User: The target is a LysR family transcriptional regulator from Gammaproteobacteria: MENYSRANTGIDLNLIPVFIEIVRCGSMAKASVRLEMSRPAVSLALKRFNQLFDEPLFIRKGLYLEPTKKALELTHSLEQLMADIHHNIGAVNAEAEMV

The starting design is a 94-residue minibinder: SSATDEVADFAAFHLADVVRDSGILTERQVRAFRRQTRRRLRRAAPKAPPVVREARREVRRLRRRVGDGPEGRAKKAKLALRIYFAIETEAADH

Structure prediction before any mutation:
Amino acid sequence: MENYSRANTGIDLNLIPVFIEIVRCGSMAKASVRLEMSRPAVSLALKRFNQLFDEPLFIRKGLYLEPTKKALELTHSLEQLMADIHHNIGAVNAEAEMV
Amino acid sequence: SSATDEVADFAAFHLADVVRDSGILTERQVRAFRRQTRRRLRRAAPKAPPVVREARREVRRLRRRVGDGPEGRAKKAKLALRIYFAIETEAADH
């Protein structure tokens, strides 16, 4: 699990993997197991993530969370953003190995 | 267009600022990320003209209200993130 420093800009990149896992699982309980986080920690992370967008990203359906259309669109874009960030890490590592 | 350039520059700069603060990239890598992000947004923007126009209005409105102190940078970063996703989502629909 990626572990980013807390940003001075007020945005914590660590919230992104939590959001994505909840979308994939449809459940905070299942996401907490996969992320190896407590359920209160997952719930807090999702609350903080929702504040970035000023609209609901999930609808509670009994014991499950159904992502909204916005949440599904964000998941795709967020996965691309994270891949772009990690690409720059990988490129530097590959270059260093060639030396 | 001027609106595309203004919005892409704003979003790329402030998203790069978020990434810099995270500590996972060197400054050289942050600059590369910024260039990559700007290019991506400039490619996507023609597919999302109404989103770009609204984003420019929001950028200008925010700049009028806030400076470059910590609170202002945080607000600009939040807007940059929302602009990035609004453009990318709208472009993907086309």

How does it sit on the target?

Model: Binder helix 1 lies against the target's N-terminal stretch around Thr9, and the following loop covers target Ile85 and Ile89. Helix 2 faces target Asp84 and Asn88, while helix 4 runs past target Phe53 and Ser77. All structures and binding changes here come from computation, not laboratory measurement.

User: Binder Asp21 hydrogen-bonds to the backbone of target Asn8 and Thr9, and binder Ile24 touches target Tyr4, Ile85 and Ile89. How does Asp21Asn with Ile24Ala compare with the start?

Model: It is predicted to underperform, so the start remains the current lead. No reliable pose emerges. Alanine may cover that hydrophobic patch poorly, but either change could be responsible.

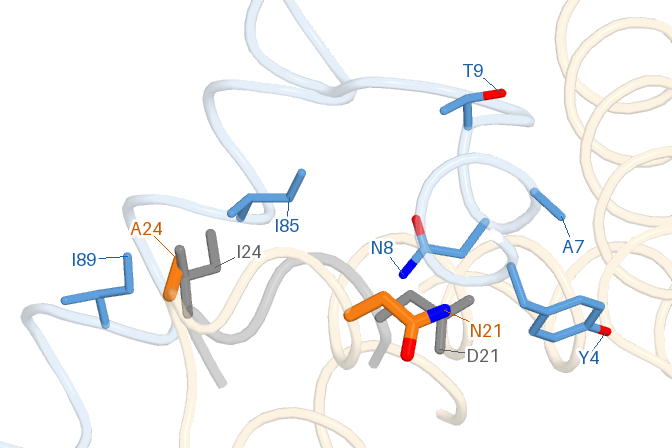
Asp21Asn and Ile24Ala, with old side chains gray, new ones orange and target residues, including Thr9 and Ile85, blue. Here and below, any dashes link polar atoms that lie close in one sampled model; the discussion ignores those that don't recur across predictions.

User: Binder Asp17 touches target Thr9, while binder Arg82 meets target Phe53 and forms a salt bridge with Asp54. Any binding penalty from Asp17Met with Arg82Ile?

Model: Yes, a predicted penalty, so both are dropped. The mutant's placement is too uncertain for contacts to explain why.

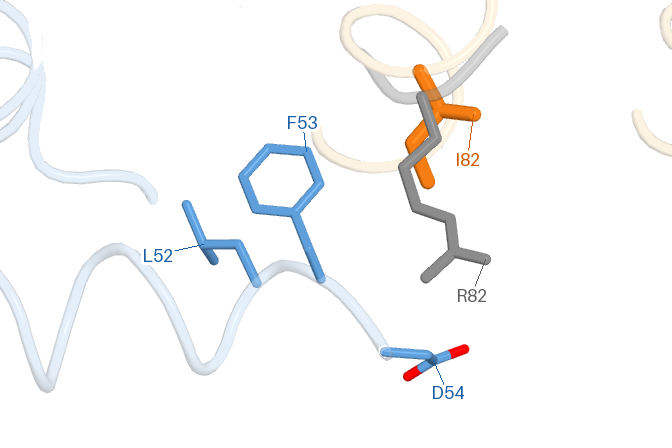
Arg82Ile beside target Leu52, Phe53 and Asp54.

User: Binder Asp21 holds the target's N-terminal loop, and binder Gln36 hydrogen-bonds to target Asp84 and Asn88. Is Asp21Glu with Gln36Ile deleterious?

Model: Yes, it is predicted to be, and the lead stays. There is no dependable pose, but isoleucine cannot make glutamine's side-chain hydrogen bonds, and glutamate may overreach the loop.

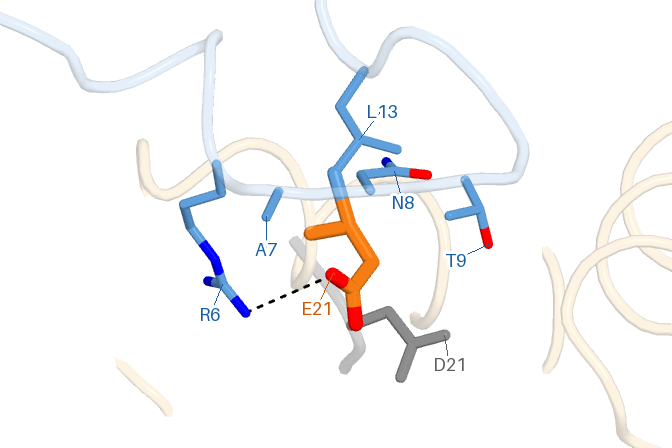
Asp21Glu beside target Ala7, Asn8 and Thr9.

User: Next to Asp21 and its loop contacts, binder Ser22 touches target Tyr4 and Leu13 and bonds to Ser5 through its backbone. Does Asp21Thr with Ser22Thr tighten or loosen the modelled complex?

Model: It loosens the modelled complex, leaving the pose unresolved, and is set aside. Two adjacent beta-branched residues may suit helix 1 poorly.

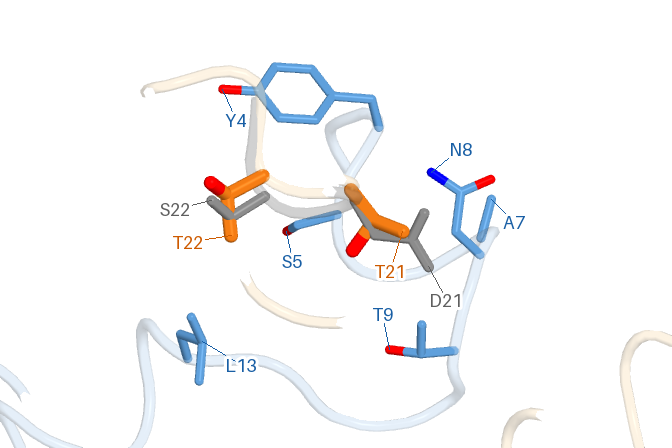
Asp21Thr and Ser22Thr near target Ser5, Thr9 and Leu13.

User: Binder Gln36 hydrogen-bonds to target Asp84 and Asn88, and binder Arg40 forms a salt bridge with that aspartate. Evaluate Gln36Tyr with Arg40His against the current lead.

Model: It probably underperforms, by the prediction, and isn't kept. Its position is uncertain, though a shorter, mostly neutral histidine would likely pair less well with the aspartate.

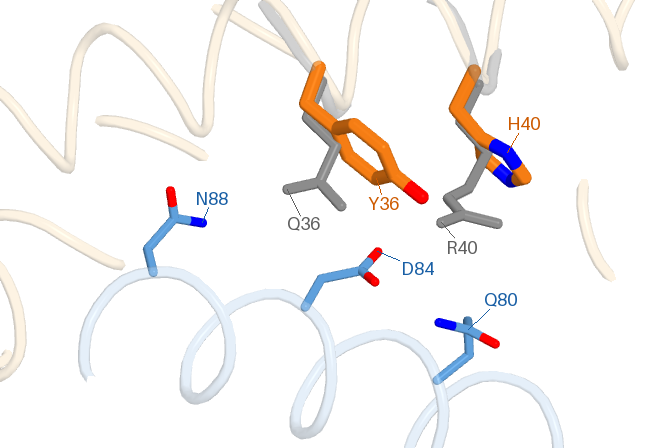
Gln36Tyr and Arg40His, laid onto the earlier pose, near target Gln80, Asp84 and Asn88.

User: Any penalty from combining Asp21Ala, Gln36Arg and Arg40Ile, where the first old residue holds the target's loop and the others hold target Asp84?

Model: Yes, a computed penalty, so the lead stands. No trustworthy pose shows whether the new arginine substitutes for the old one. Lost polar bonds at both sites are a plausible cause.

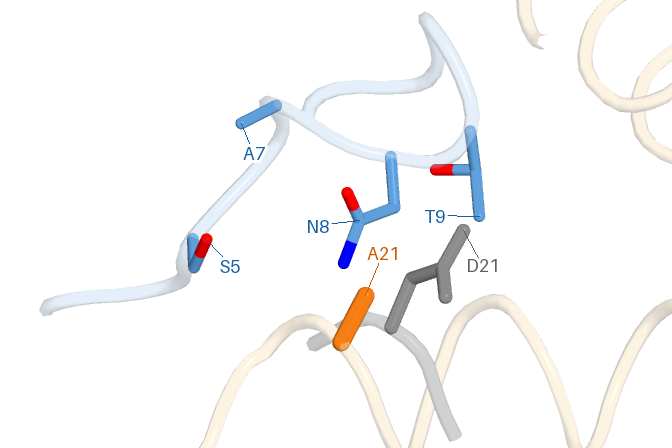
Asp21Ala near target Ala7, Asn8 and Thr9.

User: Binder Val18 rests against target Thr9, Ile11 and Leu13, and binder Ser22 shares that leucine. Is Val18Gln with Ser22Leu deleterious?

Model: Yes, in the prediction, and neither is retained. The binder finds no convincing placement, perhaps because polar glutamine suits the greasy Ile11 and Leu13 of the target poorly.

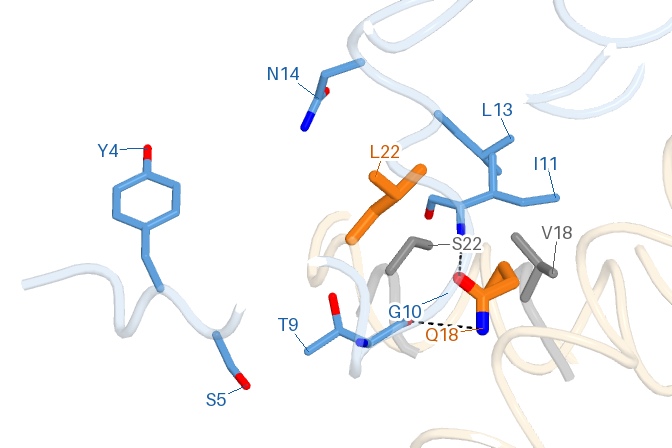
Val18Gln and Ser22Leu near target Thr9, Ile11 and Leu13.

User: Binder Glu88 grazes target Ser77, and binder Asp93 sits near the like charge of target Glu73. Does Glu88Ile with Asp93Asn tighten or loosen the complex?

Model: It tightens the modelled complex and becomes the current lead. Ile88 settles against target Ser77, and Asn93 hydrogen-bonds to target Glu73. Binder Arg40 and Tyr84 also gain hydrogen bonds, to target Gln80 and the target Leu81 backbone respectively. Relieved repulsion and added packing could both contribute.

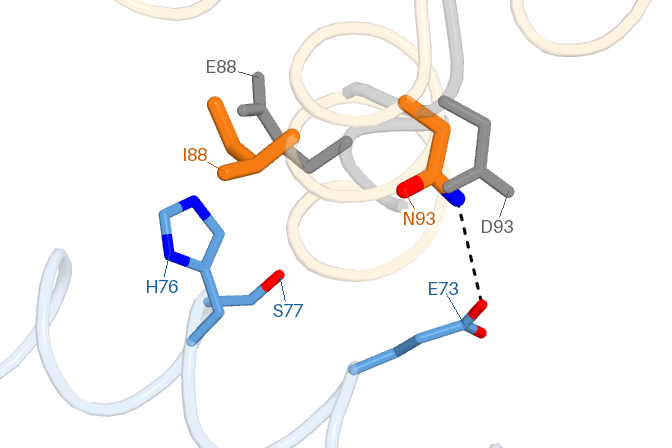
Glu88Ile and Asp93Asn beside target Glu73, His76 and Ser77.

User: Binder Arg28 has no steady partner, Phe33 lies on target Leu81, Asp84 and Ile85, and binder Asn93 has its new bond. How do Arg28Tyr, Phe33Lys and Asn93Tyr compare with the lead?

Model: Together they are predicted to underperform badly and are discarded. The pose is unreliable, but putting a charge on phenylalanine's largely hydrophobic patch is a likely cost.

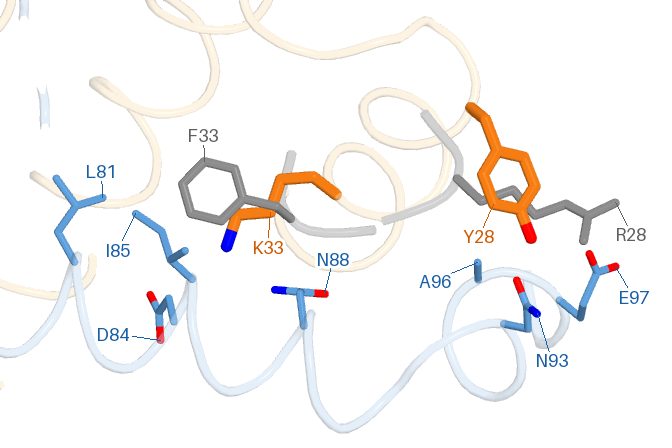
Phe33Lys and Arg28Tyr, laid onto the earlier pose, with target Leu81, Asp84, Ile85 and Asn93.

User: Binder Asp21 bonds to the target Thr9 backbone, binder Leu25 touches target Asn88 and Ile89, and binder Glu27 has no lasting contact. Any penalty from Asp21Pro, Leu25Phe and Glu27Val?

Model: Yes, a large predicted one, with no credible pose, so the lead is unchanged. Proline may distort helix 1, although its effect isn't isolated.

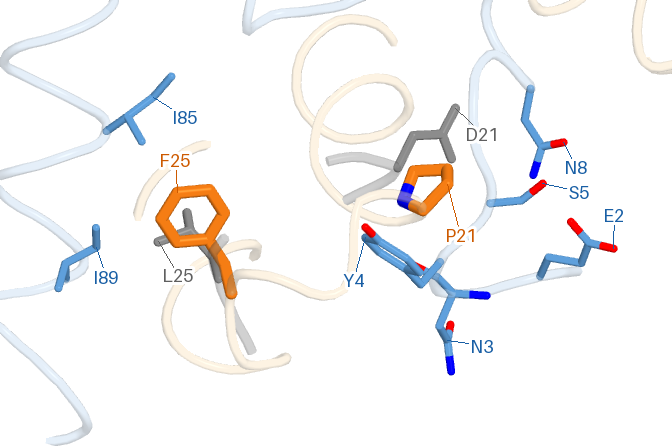
Leu25Phe and Asp21Pro, laid onto the earlier pose, near target Asn8, Ile85 and Ile89.

User: Binder Ala32 brushes target Asn88, binder Tyr84 touches target Ser77 and Leu81, and binder Phe85 now meets target Lys70, Glu73 and Leu74. Are Ala32Ser, Tyr84Met and Phe85Gln deleterious together?

Model: Yes, they are computed to be, and aren't kept. Ser32 and Gln85 hydrogen-bond to target Asn88 and Lys70 respectively. Met84 keeps tyrosine's packing but loses its bond to the target backbone, and binder Arg40 loses its bond to target Gln80. The new bonds apparently fail to offset the losses.

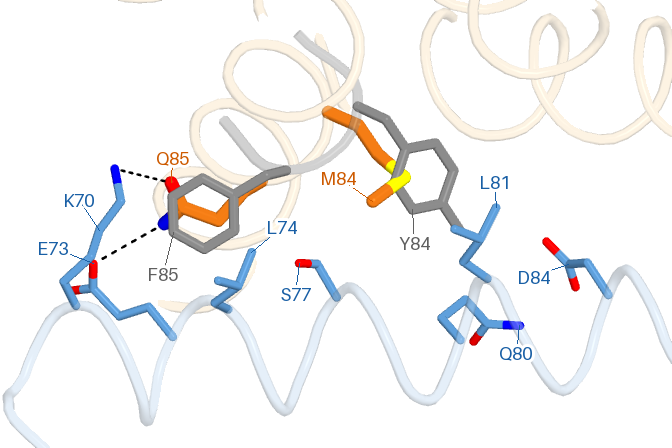
Phe85Gln and Tyr84Met near target Lys70, Leu74, Ser77 and Leu81.

User: Binder Arg28 still lacks a partner, Arg82 bonds to target Asp54 and the Leu52 backbone, and binder Phe85 lies on target Lys70, Glu73 and Leu74. Do Arg28Gln, Arg82Val and Phe85Thr tighten or loosen the complex?

Model: They tighten the modelled complex greatly, and this mutant becomes the current lead. Thr85 fits against target Leu74, Ser77 and Leu78, binder Val82 touches target Phe53, and binder Gln28 stays free. The compact threonine may let helix 4 seat better, though no single change can take the credit.

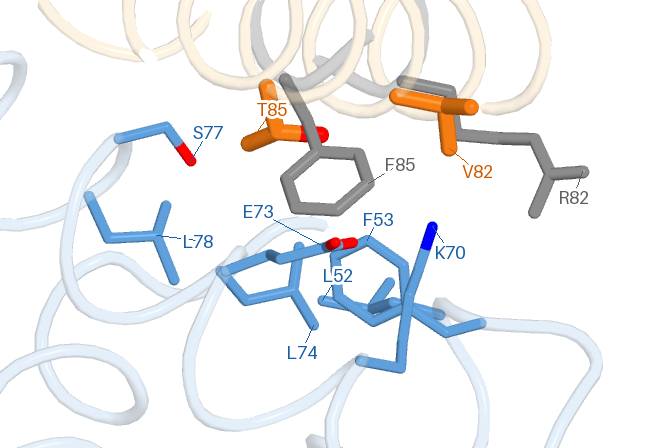
Phe85Thr and Arg82Val near target Phe53, Leu74, Ser77 and Leu78.

User: Binder Asp21 holds target Asn8 and Thr9, binder Ala77 skims target Thr9 and Ile11, and binder Leu81 lightly meets a hydrophobic cluster including target Ile11 and Phe53. Evaluate Asp21Asn, Ala77Leu and Leu81Tyr.

Model: This mutant is expected to fall far short of the lead, which stays. No clear pose results; two larger side chains may crowd the cluster.

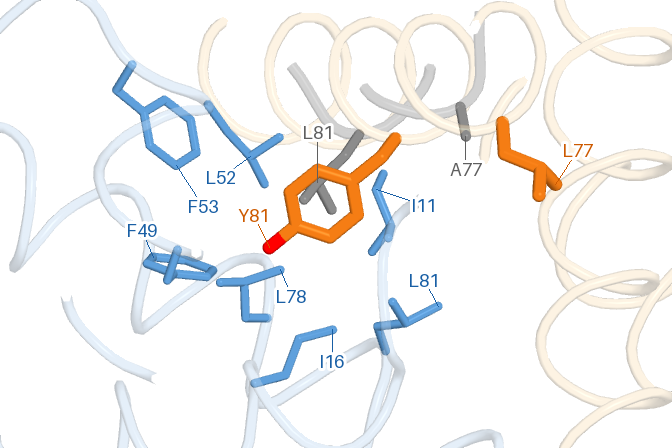
Leu81Tyr and Ala77Leu among target Ile11, Leu52, Phe53 and Leu78.

User: Binder Leu25 touches target Asn88 and Ile89, binder Leu81 borders that cluster, and binder Tyr84 touches and bonds to the target's own Leu81. Any penalty from Leu25Arg, Leu81Gly and Tyr84Ile?

Model: Yes, a heavy predicted penalty, so none carries forward. The placement is doubtful, but removing both leucines probably strips hydrophobic cover, and glycine may destabilize helix 4.

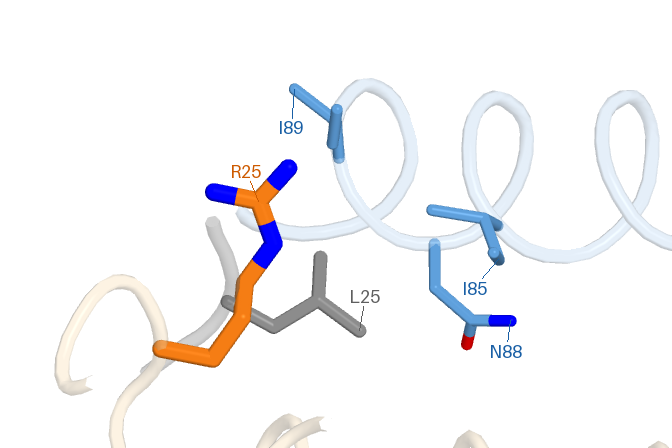
Leu25Arg, laid onto the earlier pose, near target Ile85, Asn88 and Ile89.

User: Binder Ser22 and Val82 rest on target Leu13 and Phe53 respectively. Is Ser22Asn with Val82Arg deleterious?

Model: No, it is predicted to be advantageous and becomes the current lead. Asn22 hydrogen-bonds to the backbone of target Ile11 and Leu13. The restored Arg82 regains its bonds to target Asp54 and the Leu52 backbone. These gains seem to outweigh some lost contact with target Asn88 and Ile89.

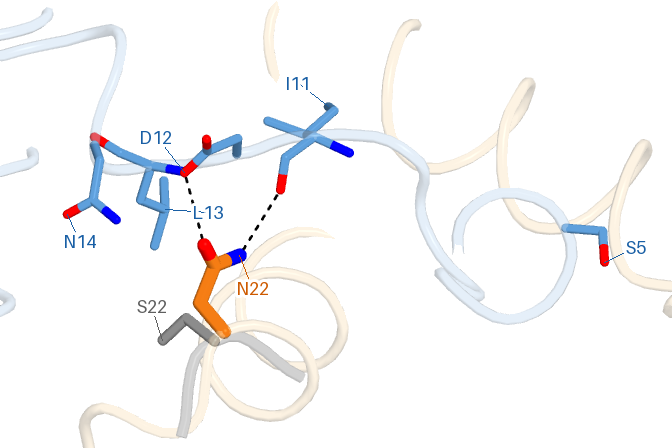
Ser22Asn beside target Ile11, Asp12 and Leu13.

User: Binder Ala32 and Pro70 only just reach target Asn88 and Asn8 respectively. Does Ala32Leu with Pro70Thr tighten or loosen the complex?

Model: Neither; predicted binding is about the same, and the lead stays. Leu32 grazes target Asn88 and Ala91, and binder Thr70 has no stable contact, suggesting both positions are peripheral.

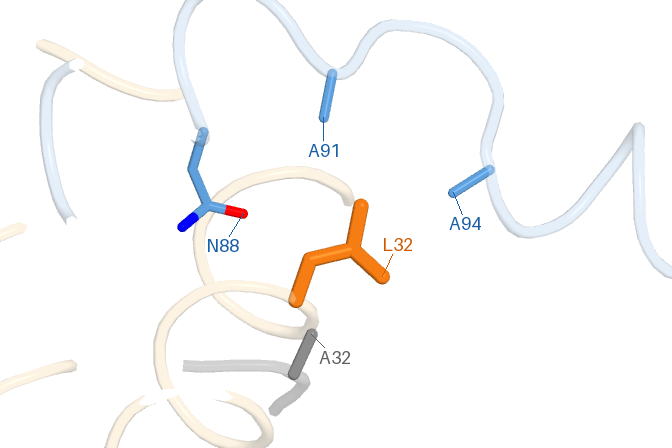
Ala32Leu near target Asn88, Ala91 and Ala94.

User: Binder Asp17 touches target Thr9, and binder Arg82 engages target Leu52, Phe53 and Asp54. How does Asp17Glu with Arg82Gln compare?

Model: It is predicted to roughly match the lead, without replacing it. Glu17 lets go of target Thr9, while Gln82 keeps the backbone bond and packing but lacks the salt bridge. That bridge therefore looks dispensable here.

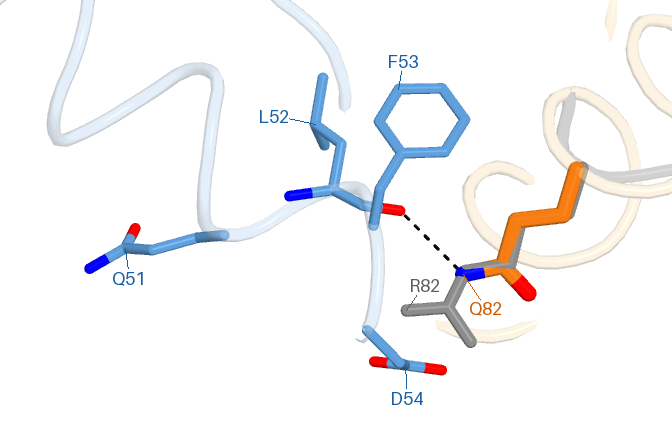
Arg82Gln beside target Leu52, Phe53 and Asp54.

User: Binder Ile24 lies against target Ile85, and binder Tyr84 touches target Leu81 and bonds to its backbone. Any penalty from Ile24Phe with Tyr84Phe?

Model: None is predicted, and no bonus either, so the lead holds. Phe24 reaches target Leu13, Asn14 and Ile85. Binder Phe84 keeps its packing without the hydrogen bond. The ring may matter more than the hydroxyl, unless the two changes offset each other.

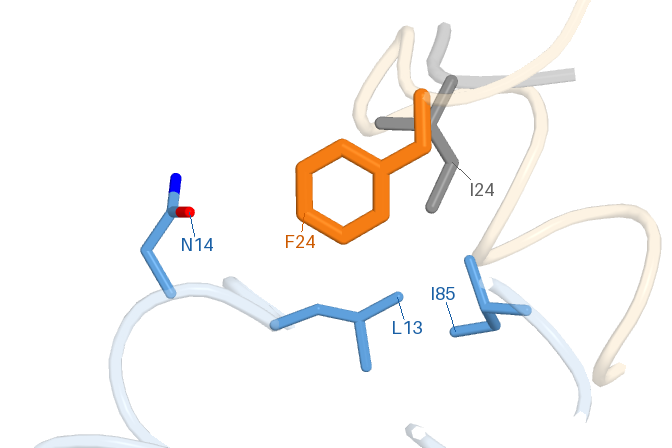
Ile24Phe near target Leu13, Asn14 and Ile85.

User: Which design comes out best overall?

Model: The mutant that added Ser22Asn and restored Arg82: SSATDEVADFAAFHLADVVRDNGILTEQQVRAFRRQTRRRLRRAAPKAPPVVREARREVRRLRRRVGDGPEGRAKKAKLALRIYTAIITEAANH

It differs from the start by Ser22Asn, Arg28Gln, Phe85Thr, Glu88Ile and Asp93Asn. Its predicted binding is far better, and its interface is confidently modelled.

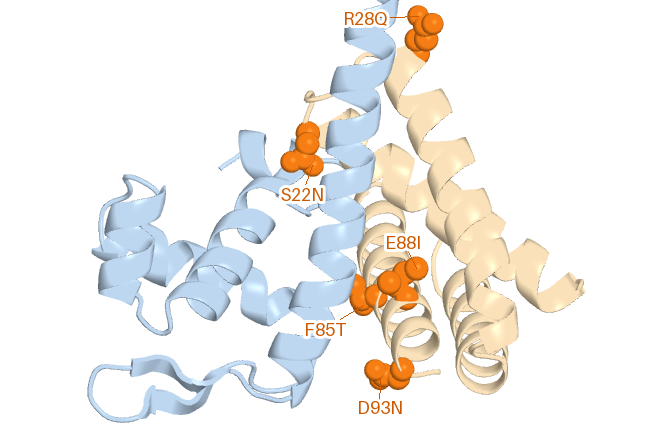
The whole final complex, with the target pale blue, the binder pale orange and side chains that differ from the start as orange spheres.

User: What does this target want from a binder?

Model: The changes came in groups, so individual roles are inferred. The predictions favor a hydrophobic middle: binder Val18 and Leu81 against target Ile11, and binder Ile24, Leu25, Phe33 and an aromatic residue at 84 along target Leu81, Ile85 and Ile89.

Around it, they favor matched polar groups. Binder Asp21 and Asn22 hold the backbone from target Thr9 to Leu13, binder Gln36 and Arg40 meet target Asp84, and arginine or glutamine at binder position 82 reaches the target Leu52 backbone. Further along helix 4, they favor compact Thr85, nonpolar Ile88 and neutral Asn93, facing the target helix from Glu73 to Leu78.

They argue against acidic side chains near target Glu73, charged or polar replacements in the hydrophobic middle, extra bulk at binder positions 77 and 81, and proline or glycine within the contacting helices.